The surface this binder covers on NuoE, a subunit of NADH-quinone oxidoreductase from Chloroflexota, combines a short glycine- and proline-containing loop, the sides of two helices, and a cluster of aromatic residues. The binder is a helical miniprotein of 86 residues. Every structure and every effect on binding described here is a computed prediction, and none has been measured.

Target sequence: MSVATEQAPSAVLDVSPEEKAVLDQILAENKGKPGATMVVLTLTQEKLGYVSPAMQRYLARELGVPLSHIYGVLTFYSFFRMSPVGRHKISICLGTACYVRGGPTLLEKFQQVLGVGVGETTEDRRFTLEVCRCVGACSQAPVVMIDDDIIGRVQPQNVGKILRDYE

Starting binder: GSEEDELLREFAREMLELMRRYAGRDEEELKREYKRLFERYERRIKDPKRRRKLYMMVDFFFMYLESGMDEKSIKDVEKLVREVLA

The binder's second helix lies against the target's Phe76 and Tyr77, while its third spans the Pro34–Gly35 loop, Met38 and His69. Below, edited residues belong to the binder and the residues they touch belong to the target. Each variant is compared with the working design, initially the starting binder, and replaces it only by coming out ahead.

We begin in the third helix with F62Y and M63Q. Phe62 rests on Gly72, Val73 and Phe76, while Met63 grazes His69. The variant comes out behind in the prediction. It has no reliable placement on the target, so explanations are tentative, but tyrosine's hydroxyl may be awkward to bury against this nonpolar patch.

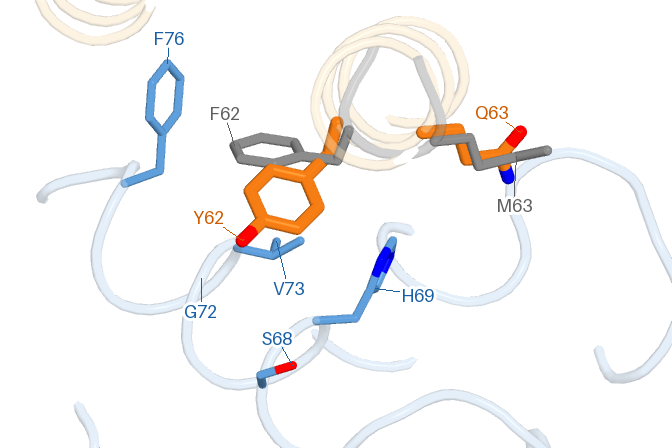
F62Y and M63Q near the target's His69, Gly72, Val73 and Phe76, with old side chains gray, new ones orange and target residues blue. Each close-up shows one of several predicted models, with close polar atoms joined by dashes; the description keeps to bonds found in a majority of the models.

V58P and E66R alter the same helix, where Val58 touches Met38 and Phe76 and Glu66 hydrogen-bonds to His69. Predicted affinity is lower, and the binding geometry is uncertain. Proline lacks the backbone NH that a helix needs, and arginine removes a carboxylate from beside the histidine; either could be responsible.

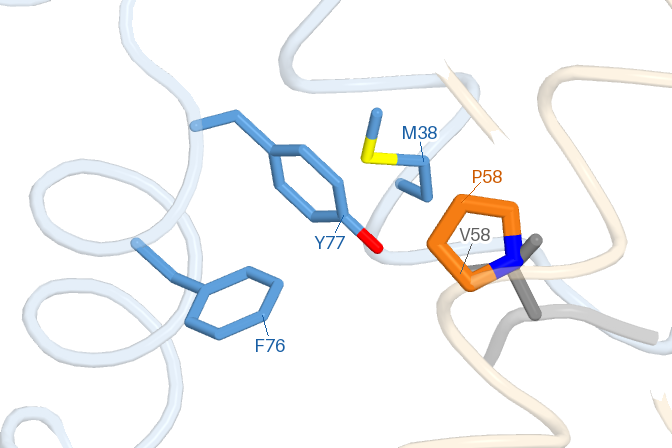
V58P beside the target's Met38, Phe76 and Tyr77.

In the second helix, E42I replaces a glutamate hydrogen-bonded to Tyr77, while in the third, Y55W replaces a tyrosine lying on Met38 and Thr42. Predicted binding is about unchanged, so the working design stays. Ile42 only brushes Tyr77, and Trp55 adds Val39 to its contacts. A loss and a gain may cancel, or both edits may matter little.

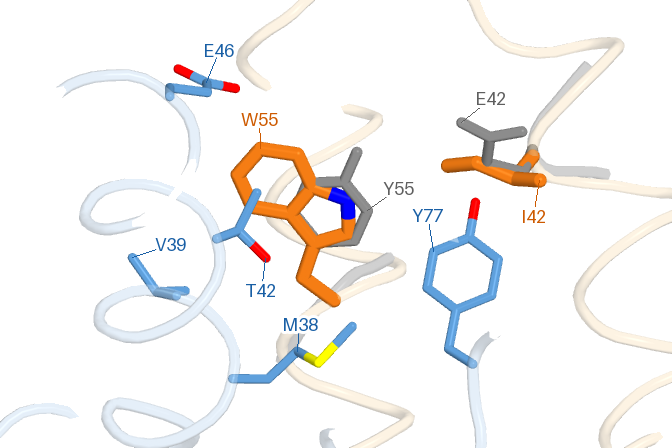
Y55W and E42I with the target's Met38, Val39, Thr42 and Tyr77.

Next come F38I and M56W. The second helix's Phe38 meets Phe76 and Tyr77, and the third helix's Met56 covers Pro34 and Gly35. The pair is predicted to impair binding, with no dependable model of the complex. Isoleucine may fill the aromatic cluster less well, or a rigid indole may fit the loop poorly.

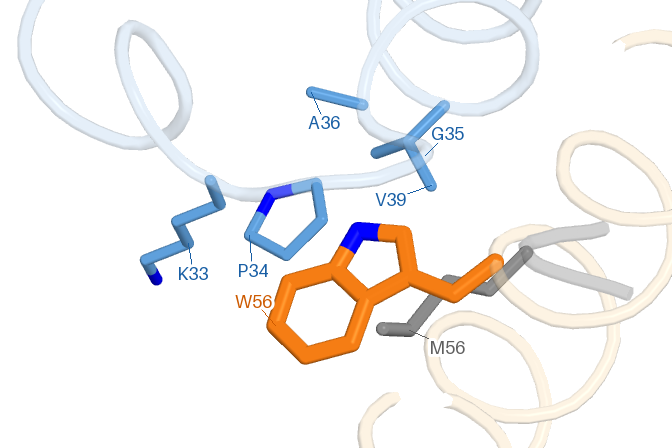
M56W at the target's loop around Pro34 and Gly35.

K35E reverses the charge of a second-helix lysine lying along Phe76. With it, D59I replaces a third-helix aspartate that sits against Gly35 and Thr37 and hydrogen-bonds to His69. This variant falls far behind in the prediction and finds no clear position. Isoleucine's side chain cannot hydrogen-bond, which is a plausible cause, although the charge reversal may contribute.

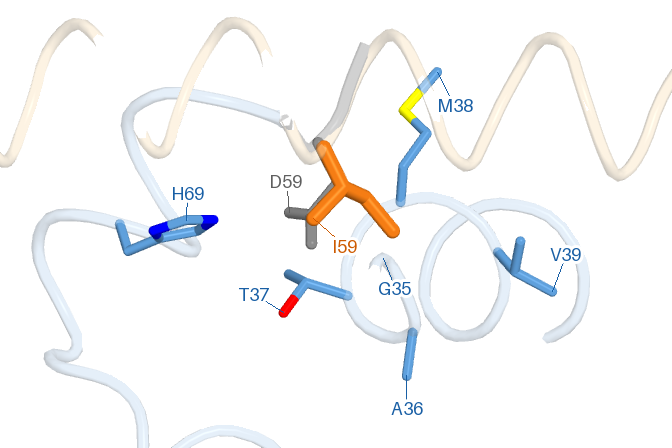
D59I overlaid on the earlier design's pose, near the target's Gly35, Thr37 and His69.

M56W and F60Y change two residues a helical turn apart, both covering Pro34 and Gly35. Predicted affinity drops, and the arrangement of the complex is unresolved. Both variants containing Trp56 have now lost ground, which casts suspicion on it without clearing Tyr60.

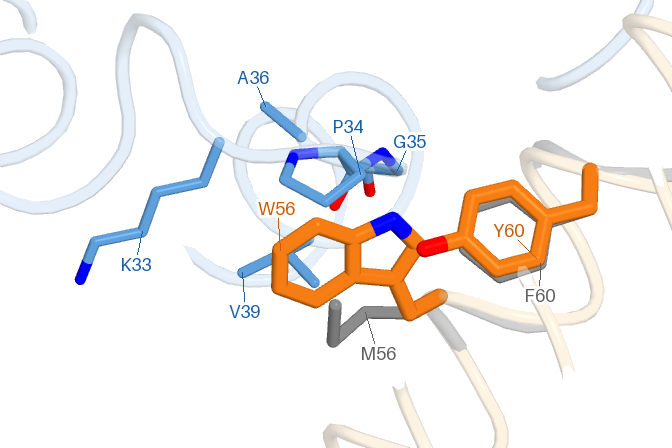
M56W and F60Y overlaid on the earlier design's pose, beside the target's Pro34 and Gly35.

With D59F and F60W, larger rings replace the aspartate bonded to His69 and the phenylalanine over Pro34 and Gly35. The prediction puts this variant far behind, without a trustworthy orientation. The hydrogen bond is necessarily given up, and the added bulk may crowd the loop.

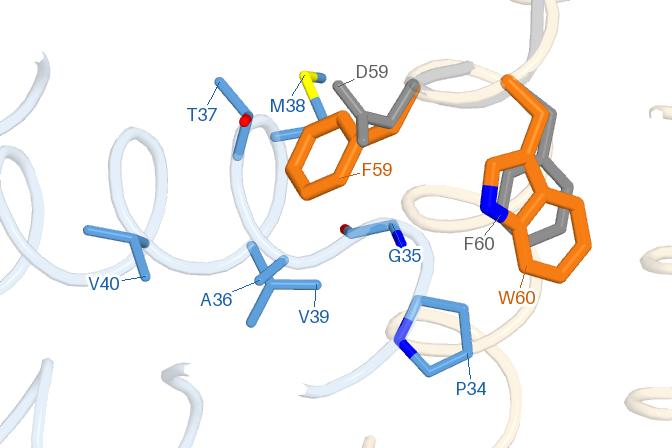
D59F and F60W overlaid on the earlier design's pose, along the target's Pro34 to Val40.

E42I and D59Q replace the carboxylates bonded to Tyr77 and His69, respectively. Predicted affinity is much lower, and no binding mode is well supported. Since E42I was tolerated alongside Y55W, D59Q is the likelier cause. Glutamine is polar but longer and uncharged, so polarity alone seems insufficient here.

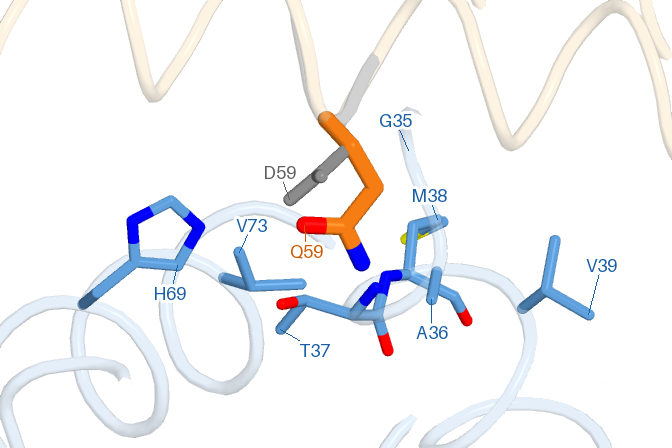
D59Q overlaid on the earlier design's pose, near the target's Gly35, Thr37 and His69.

K35D and F62Y edit two residues that touch Phe76, one from each helix. Together they are predicted to impair binding severely, leaving the docking uncertain. Tyr62 again appears in a setback, as does an acid at position 35. A short, charged aspartate probably covers a ring less well than lysine's long hydrocarbon stem.

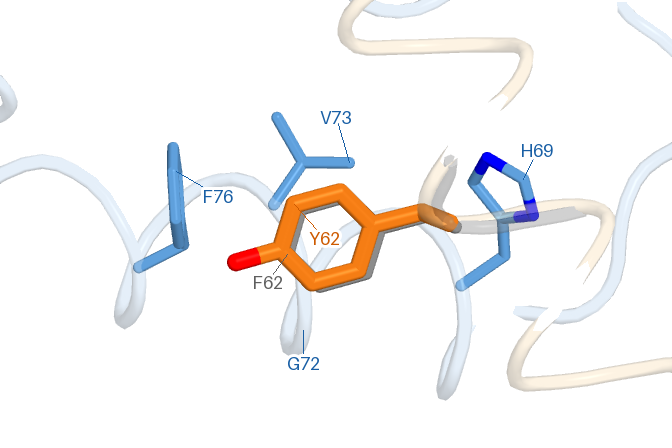
F62Y overlaid on the earlier design's pose, with the target's His69, Gly72, Val73 and Phe76.

F62M replaces the ring on Gly72, Val73 and Phe76, and L80D replaces a fourth-helix leucine that just reaches Pro34. Predicted affinity holds roughly level, and neither edit is kept. Met62 retains Val73 and Phe76, while Asp80 makes no lasting contact. The binder's Lys31 settles against Phe76 as its Phe38 and Val58 leave that ring. Position 62 seems to need nonpolar character more than aromaticity.

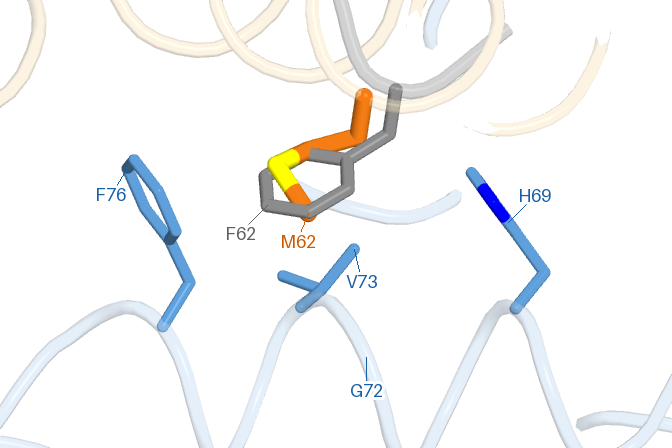
F62M facing the target's Gly72, Val73 and Phe76.

Now take M56I and V58F, at the methionine over Pro34 and Gly35 and the valine against Met38 and Phe76. The variant comes out behind in the prediction, with its placement in doubt. Branched isoleucine may follow the loop less readily than a flexible chain, and phenylalanine may be too large for position 58.

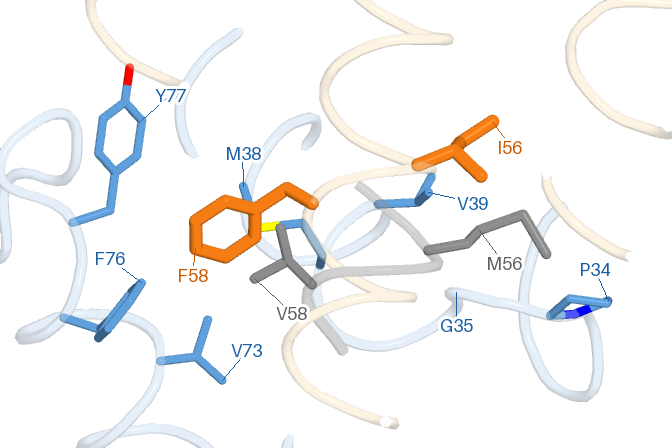
V58F and M56I with the target's Pro34, Gly35, Met38 and Phe76.

K31L changes a second-helix lysine at the fringe of Phe76. R52N changes a third-helix arginine that hydrogen-bonds to Asn30 and leans on Val39. Predicted affinity is lower, and the modelled complex is unreliable. Asparagine may be too short to reach both partners, though its effect cannot be separated from the leucine's.

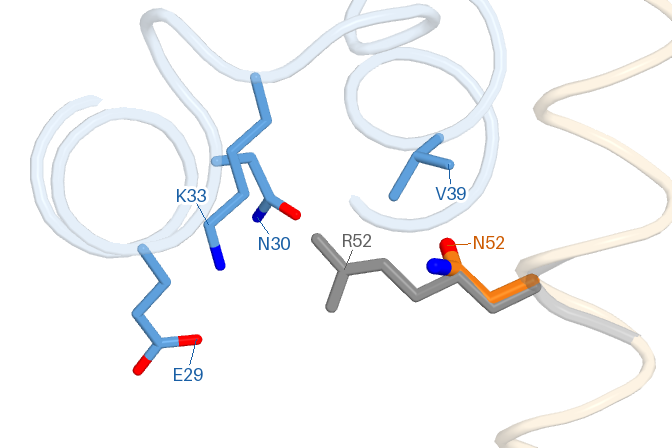
R52N overlaid on the earlier design's pose, near the target's Asn30 and Val39.

E42Y and M56L act on the glutamate bonded to Tyr77 and the methionine over Pro34 and Gly35. The edits are predicted to impair binding, and no convincing geometry emerges. Tryptophan, isoleucine and leucine at position 56 have all accompanied losses, hinting that another hydrophobic side chain offers this loop little.

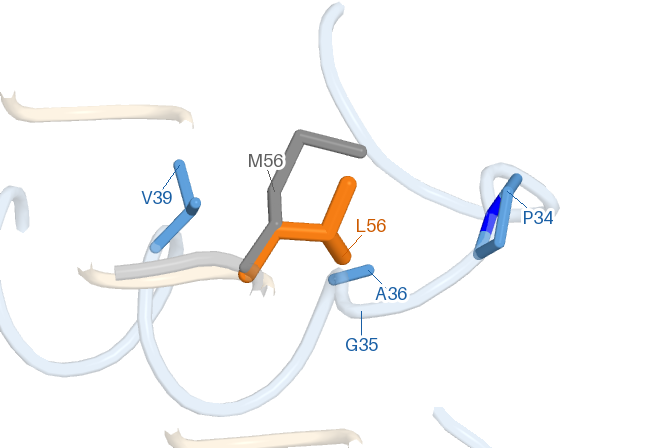
M56L overlaid on the earlier design's pose, beside the target's Pro34 and Gly35.

Y34F removes the hydroxyl from a second-helix tyrosine resting on Phe76, and M63Q replaces the methionine grazing His69. This variant comes out ahead in the prediction and becomes the working design. Both new residues keep the old contacts, so the contacts do not explain the gain. The presence of M63Q here does point toward F62Y as the problem in the first variant.

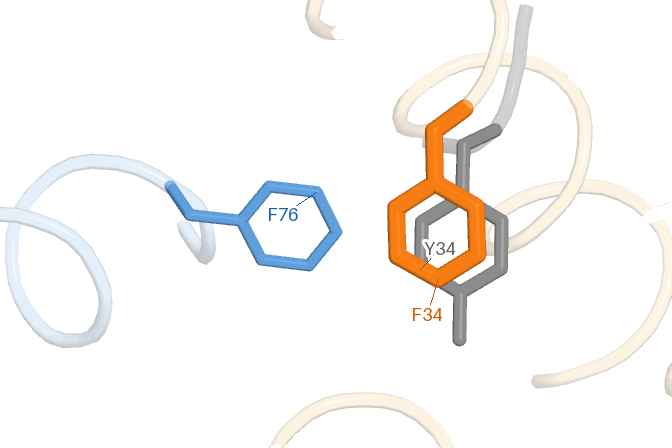
Y34F beside the target's Phe76.

Y55F takes the hydroxyl off the ring on Met38 and Thr42, while D59V replaces the aspartate bonded to His69. Predicted affinity falls sharply, and the binder has no well-defined position. Isoleucine, phenylalanine, glutamine and valine at position 59 have each accompanied a large loss. None was tried alone, but the pattern suggests a need for a short carboxylate.

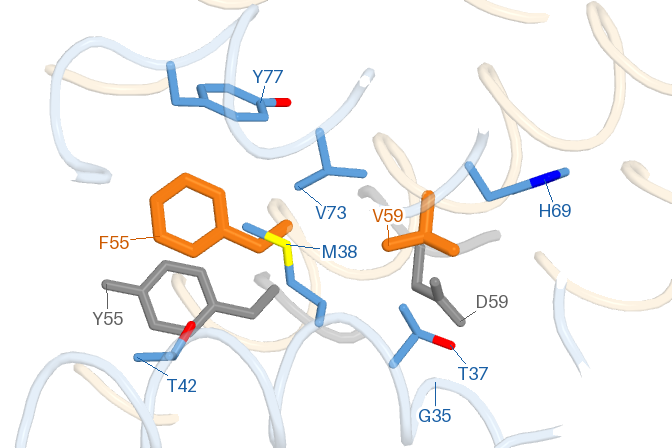
D59V and Y55F with the target's Thr37, Met38, Thr42 and His69.

E42R and M56R put arginines in place of the glutamate at Tyr77 and the methionine over Pro34 and Gly35. The pair is predicted to improve binding greatly, and both edits enter the working design. Arg42 keeps a hydrogen bond to Tyr77, while Arg56 lies over Gly35 and hydrogen-bonds to the backbone of Pro34. Elsewhere, the binder's Phe38 gains the target's Met38, Lys35 loses a hydrogen bond to the Phe76 backbone, and Glu66 leaves the target's Pro66. Arg56 offers the loop a donor that the hydrophobic replacements did not, which may explain part of the shared gain.

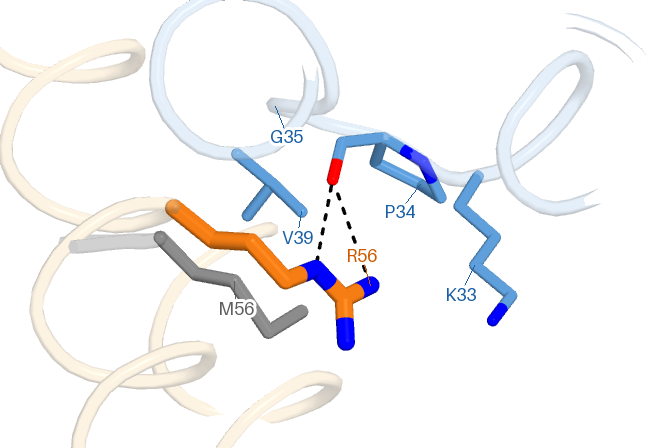
M56R at the target's Lys33, Pro34, Gly35 and Val39.

P48R and V58G both lie in the third helix, where Pro48 has no persistent target contact and Val58 touches Met38 and Phe76. Predicted affinity is higher, and both edits are carried forward. Arg48 forms a salt bridge with Glu46, and the backbone of Gly58 hydrogen-bonds to Tyr77. The binder's Lys31 gains Phe76, Phe34 gains Tyr77, and Lys35 recovers its hydrogen bond to the Phe76 backbone. Meanwhile, its Phe38 leaves Phe76, and Asp59 loses hydrogen bonds to the Ala36 and Thr37 backbone. The new charge pair may help, as may the room that glycine leaves for Tyr77.

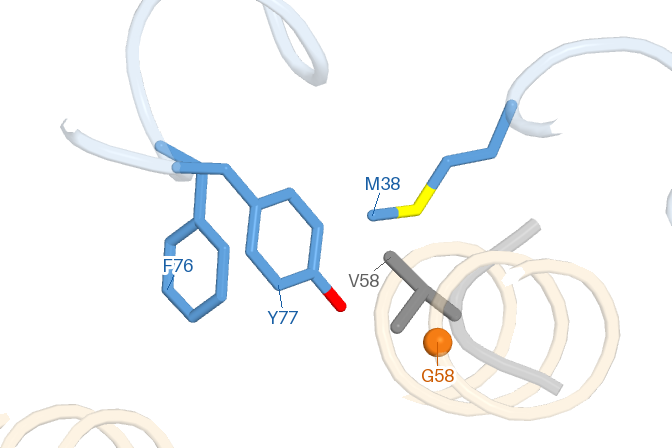
V58G beside the target's Met38, Phe76 and Tyr77.

That variant is the best overall. It carries Y34F, E42R, P48R, M56R, V58G and M63Q, has a confidently modelled interface, and is far ahead of the starting binder in the prediction.

Final binder: GSEEDELLREFAREMLELMRRYAGRDEEELKREFKRLFERYRRRIKDRKRRRKLYRMGDFFFQYLESGMDEKSIKDVEKLVREVLA

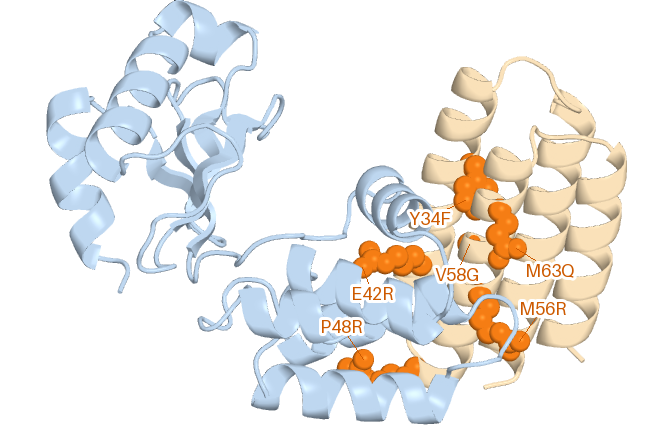
The final complex, with the target pale blue, the binder pale orange and side chains that differ from the start as orange spheres.

For this target, the predictions most consistently favor keeping the binder's Asp59, which in the final model hydrogen-bonds to the target's His69 and the backbone of Met38. Glu66 also bonds to His69. The target's Phe76, Tyr77 and Phe79 are best matched by a largely nonpolar surface, built from the binder's Phe34, Phe38, Phe61, Phe62 and Leu65 and the stems of Lys31, Lys35 and Arg42. Methionine appears tolerable at binder position 62, and tyrosine or tryptophan at 55 can cover the target's Met38, Val39 and Thr42.

The predictions also favor arginine at binder position 56 to reach the loop backbone, with Phe60 alongside, arginine at 48 opposite the target's Glu46, and glycine at 58. They argue against replacing Asp59, and against acids at 35, tyrosine at 62, proline or a large ring at 58, and bulky or branched hydrophobic residues at 56. Because every edit came in a pair, each single-position preference remains an inference.